Biochemist: The target is 6-pyruvoyl tetrahydrobiopterin synthase: MTERIGYITRVQSFSACHRLHLTDEENKEVYGKCNNPYGHGHNYKVEVTVRGKIDPVTGMVMNLTDLKRCIEEVIMIPLDHKNLDKDVPYFADVVSTTENLAIYIWDNMAKALPASLLYEIRIHETDKNIVVYRGE

The starting antibody Fv, numbered sequentially along each chain, is: VH: QVQLVQSGAEVKKPGASVKVSCKASGYTFTDYNINWVRQAPRQGLEWMGMIILFNDIKRYAQKFKDRVTMTRDTSTSTVYMELSSLRSEDTAVYYCARTDSADVRAPLDYWGQGTLVTVSS VL: DIVMTQTPLSLSVTPGQPASISCRSSESLYNPQFGNFLYWYLHKPGQPPQLLIYLASNRASGVPDRFSGSGSGTDFTLKISRVEAEDVGVYYCMQLLRGPFTFGGGTKVEIK

Backbone model:
């Protein structure tokens, strides 16, 4: 059979904040602006891409329900509606930049998926600020 | 005919570096990852890391991550593994081995002949 | 890291007799979509390691049918139904589920 390679991306959005942008006095005003696209980095869009052989019987690279479950467990439950610096233990000792968020997501997705399947984590901090990480 | 041909044996002093080459032939170079596996005297096999050749991504075992560098030269179908700050316990036979980069089930199917690196004062 | 434990450390086998090698992993190697990420290699003197069994139970191309693999999850077995002189070497199990990829400690098979 001819081997065909597919790339599957699942896109997931979540909201989070971090202390690097805020003082106590700014917290109240900025919370009212968190849904504003000009707010400081609180609405993330994450693209998780897996790469592999398209199975000739199933027609799939991997089961998309399993990918969705992994994303829910690794990304949504731990990060959505969280303060990264207070609620996520990893960021107690690591600066919560979008680059470090991509590394965090990569590391935890790589543990949940077979080792060779994860290809790329792409994070949109804004429509214009995009971070790509491939597990270097 | 798939082949992985490695560079010859090396003798190094502690603190030096070694760079072992692995030249691939008989297949499409970028369709496979190259893994590096070593075996010290009277020891088992130890995976050091791999290079994913289609996009030049490296994944190193934590034990080696600060001392190992893997690179590629696609024009010569050759992968290099460089190990720095050598110690006597780095004396081993070093193997390159390929895996299909697109088949998550794929084994290390073809191996180079091995390169003896001896670290002695 | 996934720890792979092989037993026994060595076997001395009369030609034509069976041999059995056990490999245990510290975590399950089973994935519902892809199977068990367990691989068996033979390292003969003077040669690089060669693949015998992939995904716990499938013989690699050219491997005689006297070799068989079985097991699932954390417990795996390699069997040689009739050991021949050419089977001498060190047998390793290996997991390829998660990095760092890890080998068992090896089982040396000798002929008496």
């Amino acid at each position: 059979m001819t081997e065909r390679i597919g790339y599957i991306t699942r896109v997931q959005s979540f909201s989070a904040c971090h202390r690097l942008h805020l003082t106590d006095e700014e917290n109240k005003e900025v919370y009212g602006k968190c849904n504003n696209p000009y707010g400081h980095g609180h609405n993330y869009k994450v693209e998780v891409t897996v790469r592999g052989k398209i199975d000739p019987v199933t027609g799939m690279v991997m089961n998309l329900t399993d990918l969705k479950r992994c994303i829910e467990e690794v990304i949504m439950i731990p990060l959505d509606h969280k303060n990264l610096d207070k609620d996520v233990p990893y960021f107690a000792d690591v600066v919560s930049t979008t680059e470090n968020l991509a590394i965090y997501i990569w590391d935890n997705m790589a543990k949940a998926l077979p080792a060779s399947l994860l290809y790329e984590i792409r994070i949109h901090e804004t429509d214009k600020n995009i971070v790509v990480y491939r597990g270097e | 005919q798939v082949q992985l041909v490695q560079s010859g044996a090396e003798v190094k002093k502690p603190g030096a570096s070694v760079k072992v080459s692995c030249k691939a032939s008989g297949y499409t170079f970028t369709d496979y990852n190259i893994n590096w596996v070593r075996q010290a005297p009277r020891q088992g096999l130890e995976w050091m890391g791999m290079i994913i050749l289609f996009n030049d991504i490296k994944r190193y075992a934590q034990k080696f991550k600060d001392r190992v560098t893997m690179t590629r030269d696609t024009s010569t179908s050759t992968v290099y593994m460089e190990l720095s700050s050598l110690r006597s316990e780095d004396t081993a036979v070093y193997y390159c081995a390929r895996t299909d980069s697109a088949d998550v089930r794929a084994p290390l199917d073809y191996w180079g002949q091995g390169t003896l690196v001896t670290v002695s004062s | 890291d996934i720890v792979m434990t092989q037993t026994p450390l060595s076997l001395s086998v009369t030609p034509g007799q069976p041999a059995s090698i056990s490999c245990r992993s510290s975590e399950s190697l089973y994935n519902p979509q892809f199977g068990n990420f367990l691989y068996w290699y033979l390292h003969k003197p003077g040669q690089p390691p060669q693949l015998l069994i992939y995904l716990a139970s499938n013989r690699a191309s050219g491997v005689p049918d006297r070799f068989s693999g079985s097991g699932s999850g954390t417990d795996f077995t390699l069997k040689i139904s009739r050991v021949e002189a050419e089977d001498v070497g060190v047998y390793y199990c290996m997991q390829l589920l998660r990095g760092p990829f890890t080998f068992g400690g090896g089982t040396k098979v000798e002929i008496k």

Structural biologist: All structures and binding effects here are computed predictions, with no experimental measurements behind them.

Biochemist: What happens with light-chain G99L, where the CDR-L3 glycine only grazes target A115?

Structural biologist: The candidate is a better predicted binder than the start and becomes the reference, on which further swaps are made and judged. Leucine rests against target A115, probably supplying nonpolar contact that glycine, with no side chain, cannot.

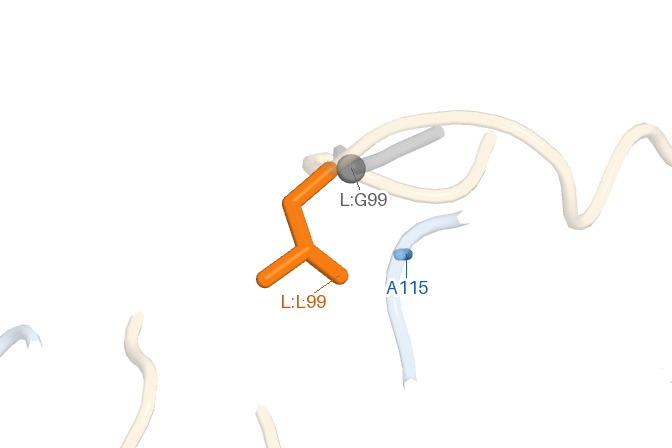
Light-chain G99L beside target A115, with the old residue gray, the new one orange and the target blue. The close-ups each come from a single predicted structure, whose polar contacts are dashed; the text follows the consensus of the predictions, so the two can differ.

Biochemist: In CDR-L1, light-chain F34 lies against target P114 and L117. How does F34I fare?

Structural biologist: It is a far poorer predicted binder, so phenylalanine stays. No reliable pose emerges to show its contacts. Isoleucine is also hydrophobic, but its shorter, branched shape may fail to cover this nonpolar loop as a flat ring does.

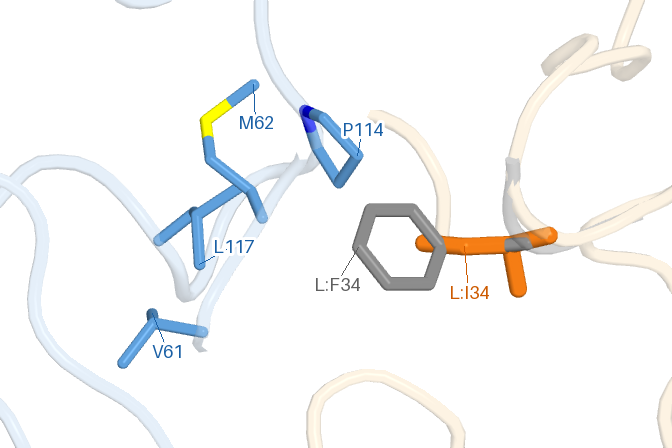
Light-chain F34I laid onto the earlier pose, with target V61, M62, P114 and L117.

Biochemist: Heavy-chain D100, in CDR-H3, sits near another negative charge, target E3. What about D100Y?

Structural biologist: Predicted binding is about the same, and the reference stands. Tyrosine leans on target E3, and heavy-chain V104 picks up target L117. Since removing the charge brings no clear benefit, the repulsion probably costs little.

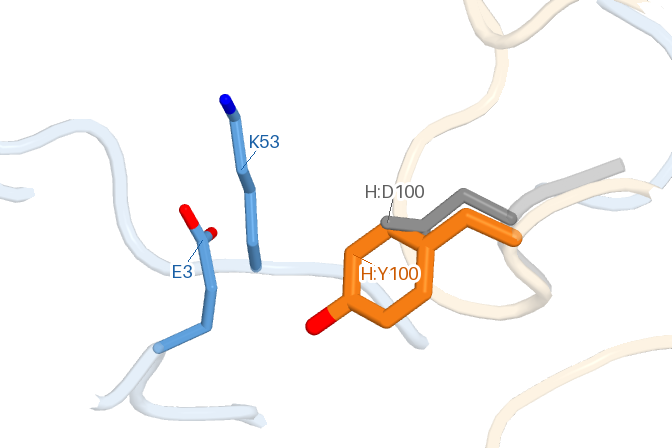
Heavy-chain D100Y with target E3 and K53.

Biochemist: And light-chain F37M, replacing a CDR-L1 ring that touches target P114?

Structural biologist: That makes a much poorer predicted binder and is dropped. Methionine finds no lasting contact. Heavy-chain V104 trades target P114 for L117, and heavy-chain R59 loses target G135, although light-chain Q33 gains a hydrogen bond to the backbone of target V61. The ring may seat the proline in a way that steadies the wider interface.

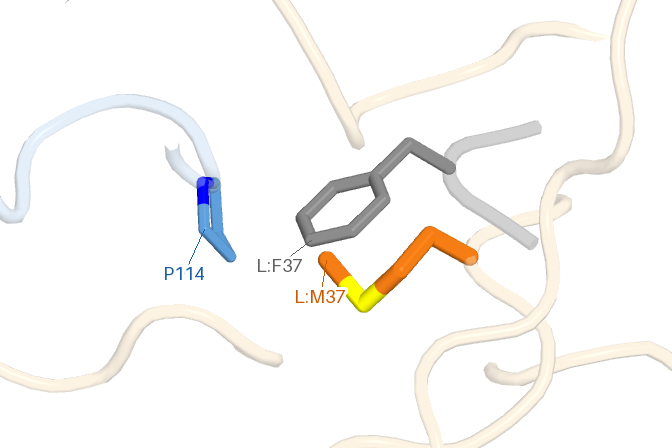
Light-chain F37M with target P114.

Biochemist: Next is heavy-chain R59Q+D103W. The CDR-H2 arginine touches target W106 and G135 and hydrogen-bonds to the backbone of target R134 and G135. The CDR-H3 aspartate forms a salt bridge with target K53.

Structural biologist: Together they give a far poorer predicted binder, which cannot be placed with confidence, and neither is kept. Glutamine may be too short for those backbone bonds, and tryptophan cannot form the salt bridge, but the pair does not reveal each swap's share.

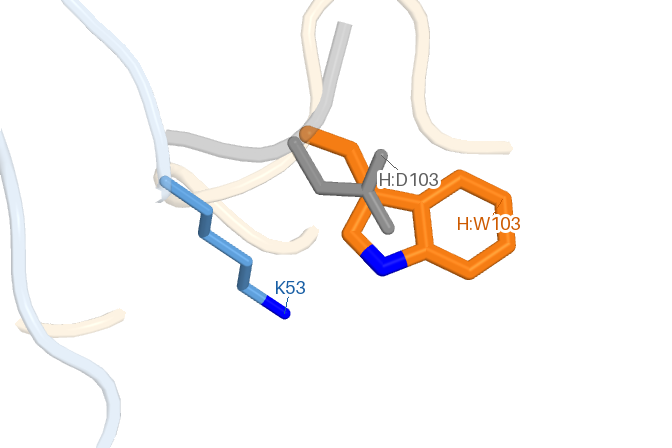
Heavy-chain D103W laid onto the earlier pose, with target K53.

Biochemist: Heavy-chain F54, in CDR-H2, rests on the target's strand residues R51 and Y119. What does F54W do?

Structural biologist: The result is a poorer predicted binder, and the reference is unchanged. Tryptophan meets the same residues, so the contacts alone do not explain the drop. Its larger ring system may fit this surface less comfortably.

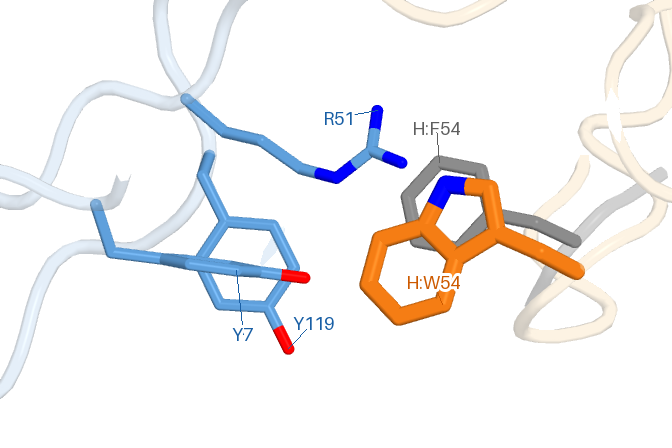
Heavy-chain F54W with target Y7, R51 and Y119.

Biochemist: And heavy-chain F54Y, at that same spot against target R51 and Y119?

Structural biologist: This one is a comparable predicted binder, so phenylalanine remains. Tyrosine keeps the same partners. Taken with tryptophan, it suggests that a single aromatic ring suits the site and a hydroxyl adds little.

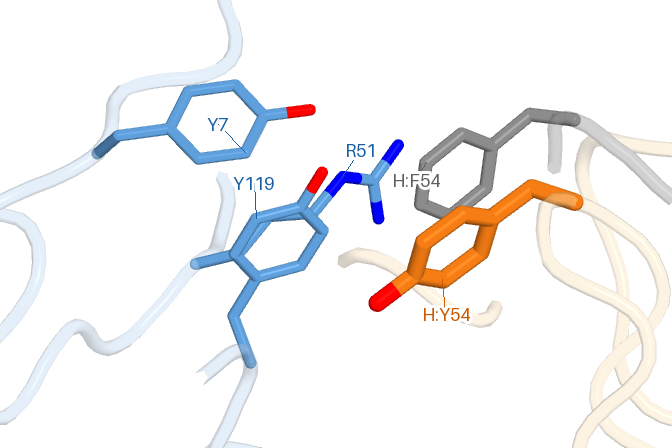
Heavy-chain F54Y with target Y7, R51 and Y119.

Biochemist: Its neighbour, heavy-chain N55, just brushes target Y119. How does N55S compare?

Structural biologist: It is a far poorer predicted binder and is set aside. Its pose is uncertain, and so faint an original contact hardly accounts for the loss. Asparagine often stabilizes turns, so it might be holding CDR-H2 in shape.

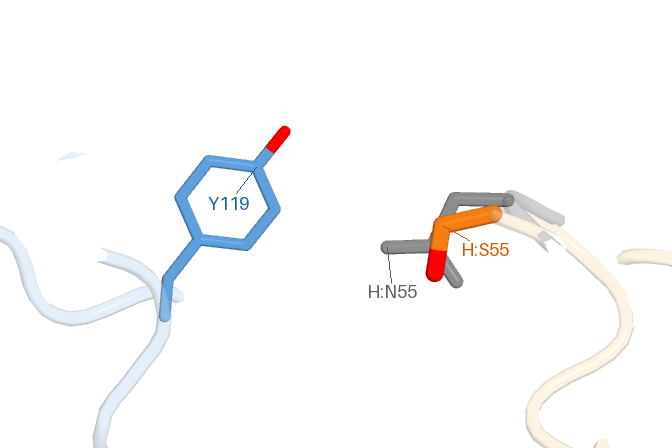
Heavy-chain N55S laid onto the earlier pose, with target Y119.

Biochemist: Consider light-chain Q33Y+L96V. The CDR-L1 glutamine contacts target M62, while the CDR-L3 leucine scarcely reaches target A115.

Structural biologist: A much poorer predicted binder results, and both swaps are left behind. There is no dependable pose to interpret. Tyrosine could crowd the surface around target M62, or valine could alter the support for CDR-L3; the effects cannot be separated.

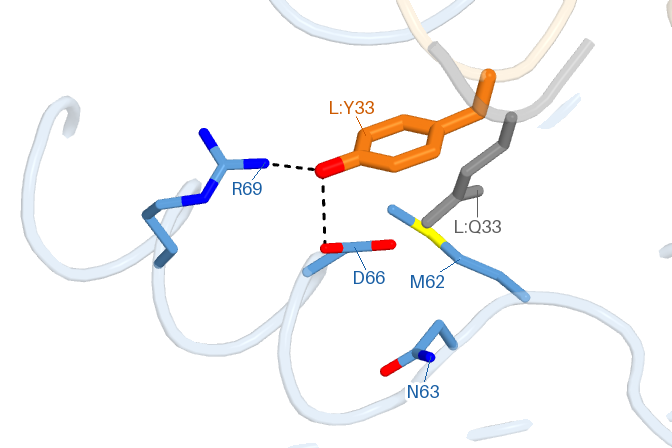
Light-chain Q33Y with target M62, N63, D66 and R69.

Biochemist: What about heavy-chain R105T? This CDR-H3 arginine forms a salt bridge with target D55 in the starting model but has no persistent partner in the reference.

Structural biologist: The candidate is a better predicted binder and takes over as the reference. Threonine has no stable contact with the target either, so direct contacts do not explain the gain. Perhaps a compact, neutral residue suits the loop better than a long, charged one.

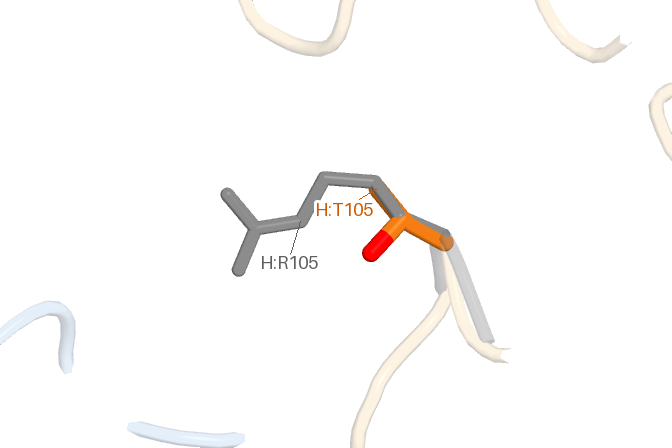
Heavy-chain R105T, with no target residue close enough to be drawn.

Biochemist: Heavy-chain R59 still touches target W106 and G135 and bonds to the backbone of target R134 and G135. What does R59Y do?

Structural biologist: It yields a far poorer predicted binder, so arginine stays. Tyrosine lies against target A110 instead, without those hydrogen bonds. Heavy-chain A102 also loses target I5, and light-chain F34 and F37 lose target P114. Arginine's reach and hydrogen-bond donors seem to help position the whole antibody.

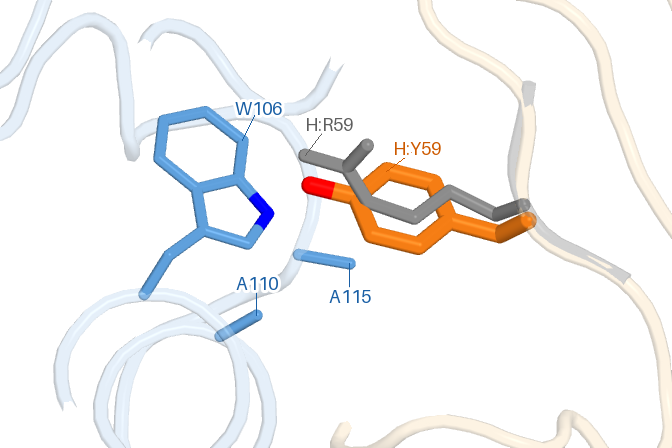
Heavy-chain R59Y, with the old binder laid onto the new pose, near target W106, A110 and A115.

Biochemist: Back in CDR-L1, take light-chain N31F+Q33G. The asparagine skims target P114, and the glutamine touches target M62 and hydrogen-bonds to the backbone of target N63.

Structural biologist: This pair makes a better predicted binder, and both swaps enter the reference. Phenylalanine nestles among target M62, C70, L113 and P114, while glycine gives up the glutamine's contacts. Light-chain F34 gains target M62 and light-chain R98 gains target A112, though heavy-chain D103 now lies near the like charge of target E3. Filling that hydrophobic patch is a plausible cause, but glycine may also help the loop adjust, and neither swap is tested alone.

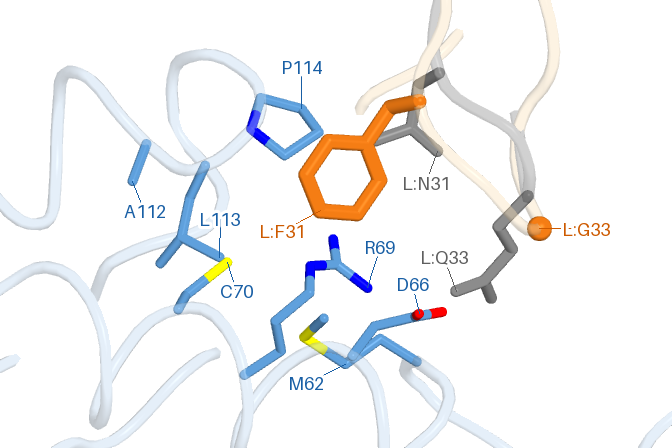
Light-chain N31F+Q33G with target residues including M62, C70, L113 and P114.

Biochemist: In CDR-H3, heavy-chain A102 touches target I5, and its backbone hydrogen-bonds to that of target K53. How does A102V turn out?

Structural biologist: It is about as good a predicted binder, and alanine is retained. Valine preserves those interactions and also presses on target E3, G52 and K53, while heavy-chain V104 reaches target L117. The backbone bond, which either residue can make, may matter more than added bulk.

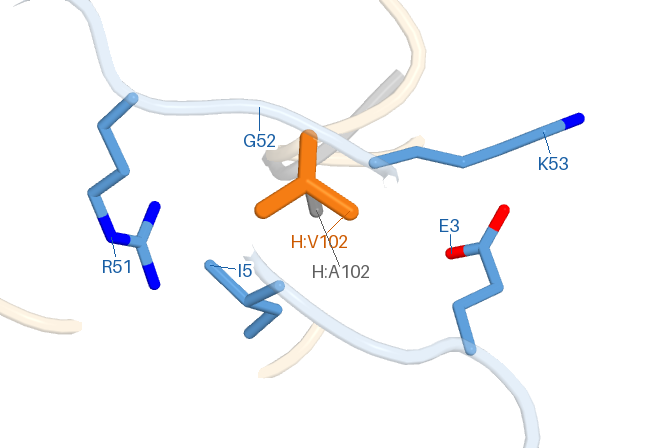
Heavy-chain A102V with target E3, I5, R51, G52 and K53.

Biochemist: Light-chain P32, in CDR-L1, sits against D66 on a target helix. What comes of P32K?

Structural biologist: Predicted binding hardly moves, and the reference holds. Lysine forms a salt bridge with target D66 but also approaches the positive target R69. Light-chain F31 loses target C70, and heavy-chain D103 is no longer close to target E3. The gains and costs may simply cancel.

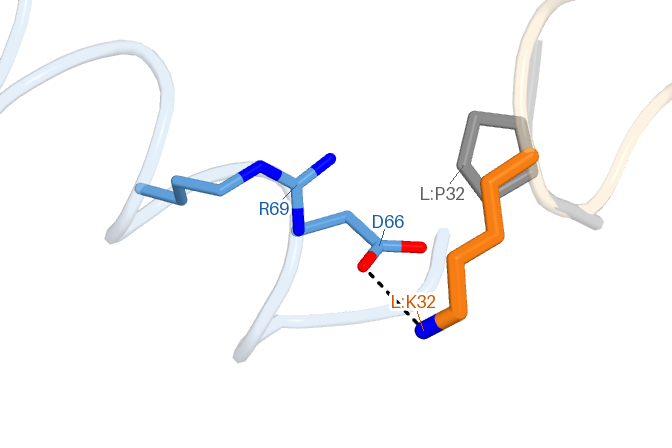
Light-chain P32K with target D66 and R69.

Biochemist: What about heavy-chain N33R + light-chain R98Y? The CDR-H1 asparagine lightly touches target S116. The CDR-L3 arginine lies on target K111 and A112 and hydrogen-bonds to the backbone of target K111 and L113.

Structural biologist: The candidate is a similar predicted binder and is not carried forward. The new arginine hydrogen-bonds to target S116, while tyrosine contacts target K111 and L113 without the backbone bonds. Heavy-chain V104 gains target L117, and light-chain F31 loses target C70. One swap could offset the other, or both could be nearly neutral.

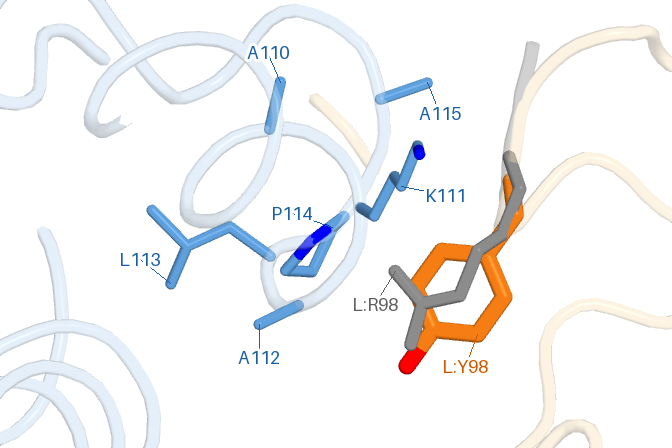
Light-chain R98Y with the target stretch from A110 to A115.

Biochemist: Then there is heavy-chain V104L + light-chain F101W. The CDR-H3 valine meets target P114, and the CDR-L3 phenylalanine meets target A115.

Structural biologist: That is a far poorer predicted binder, so the reference stays. Both larger residues keep their partners, and leucine adds target L117, but light-chain F34 loses target P114 and L117. Extra bulk from either swap may displace that ring.

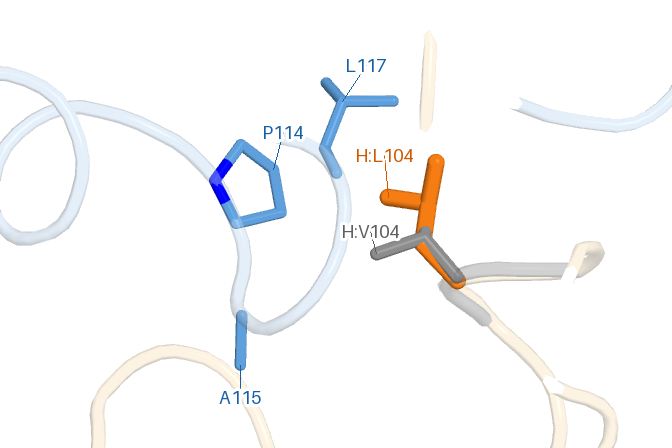
Heavy-chain V104L with target P114, A115 and L117.

Biochemist: How about heavy-chain I57L + light-chain L96N? The CDR-H2 isoleucine rests on target E136, and the CDR-L3 leucine has only a glancing contact with target A115.

Structural biologist: It is neither a clearly better nor a clearly poorer predicted binder, and it is not adopted. Both new residues keep the old contacts. Heavy-chain V104 gains target L117, while light-chain F101 loses target A115. These positions appear to have some latitude, at least for this pair.

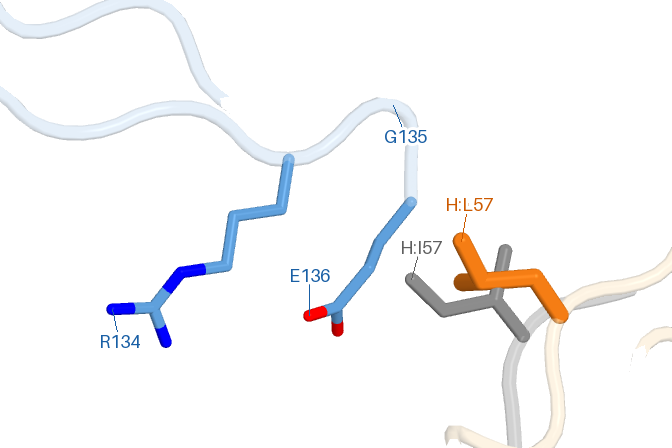
Heavy-chain I57L with target R134, G135 and E136.

Biochemist: Which candidate is best overall?

Structural biologist: The one combining light-chain N31F+Q33G+G99L with heavy-chain R105T. It is a far better predicted binder than the start, with a confidently modelled interface. Its sequence is: VH: QVQLVQSGAEVKKPGASVKVSCKASGYTFTDYNINWVRQAPRQGLEWMGMIILFNDIKRYAQKFKDRVTMTRDTSTSTVYMELSSLRSEDTAVYYCARTDSADVTAPLDYWGQGTLVTVSS VL: DIVMTQTPLSLSVTPGQPASISCRSSESLYFPGFGNFLYWYLHKPGQPPQLLIYLASNRASGVPDRFSGSGSGTDFTLKISRVEAEDVGVYYCMQLLRLPFTFGGGTKVEIK

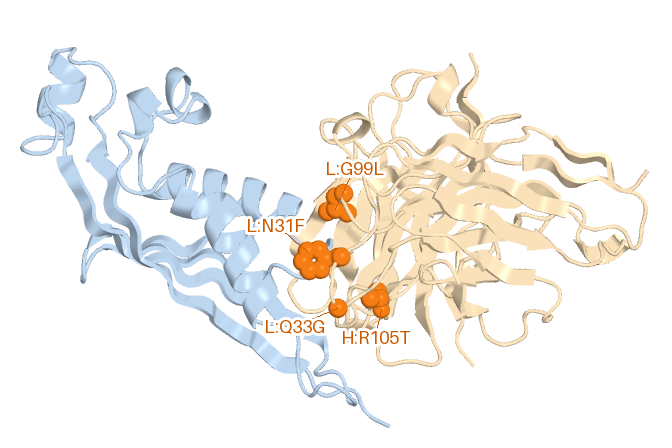
The whole final complex, with the target pale blue, the binder pale orange and the side chains that differ from the start as orange spheres.

Biochemist: So what does this target want from a binder?

Structural biologist: The predictions favor closely fitted hydrophobic cover for the target loop from L113 to L117 and for nearby M62. Light-chain F31, F34 and F37 gather around target P114 with heavy-chain V104, the first of those rings favored in company with light-chain G33. Light-chain L99 and F101 cover target A115.

Around that core, the models favor hydrogen bonds to the target's backbone: from the heavy-chain R59 side chain to target G135, and from the backbones of heavy-chain A102 and light-chain L97 to target K53 and A115, respectively. They also favor a single aromatic ring at heavy-chain 54, asparagine over serine at heavy-chain 55, and threonine over arginine at heavy-chain 105, although those last two positions have little or no target contact.

The predictions argue against trading light-chain F34 or F37 for a nonaromatic side chain, replacing heavy-chain R59, putting tryptophan at heavy-chain 54, or enlarging heavy-chain V104 and light-chain F101 together. Extra contacts near target E3 or a salt bridge to target D66 bring no clear predicted gain, so preserving the fit around target P114 and A115 comes first.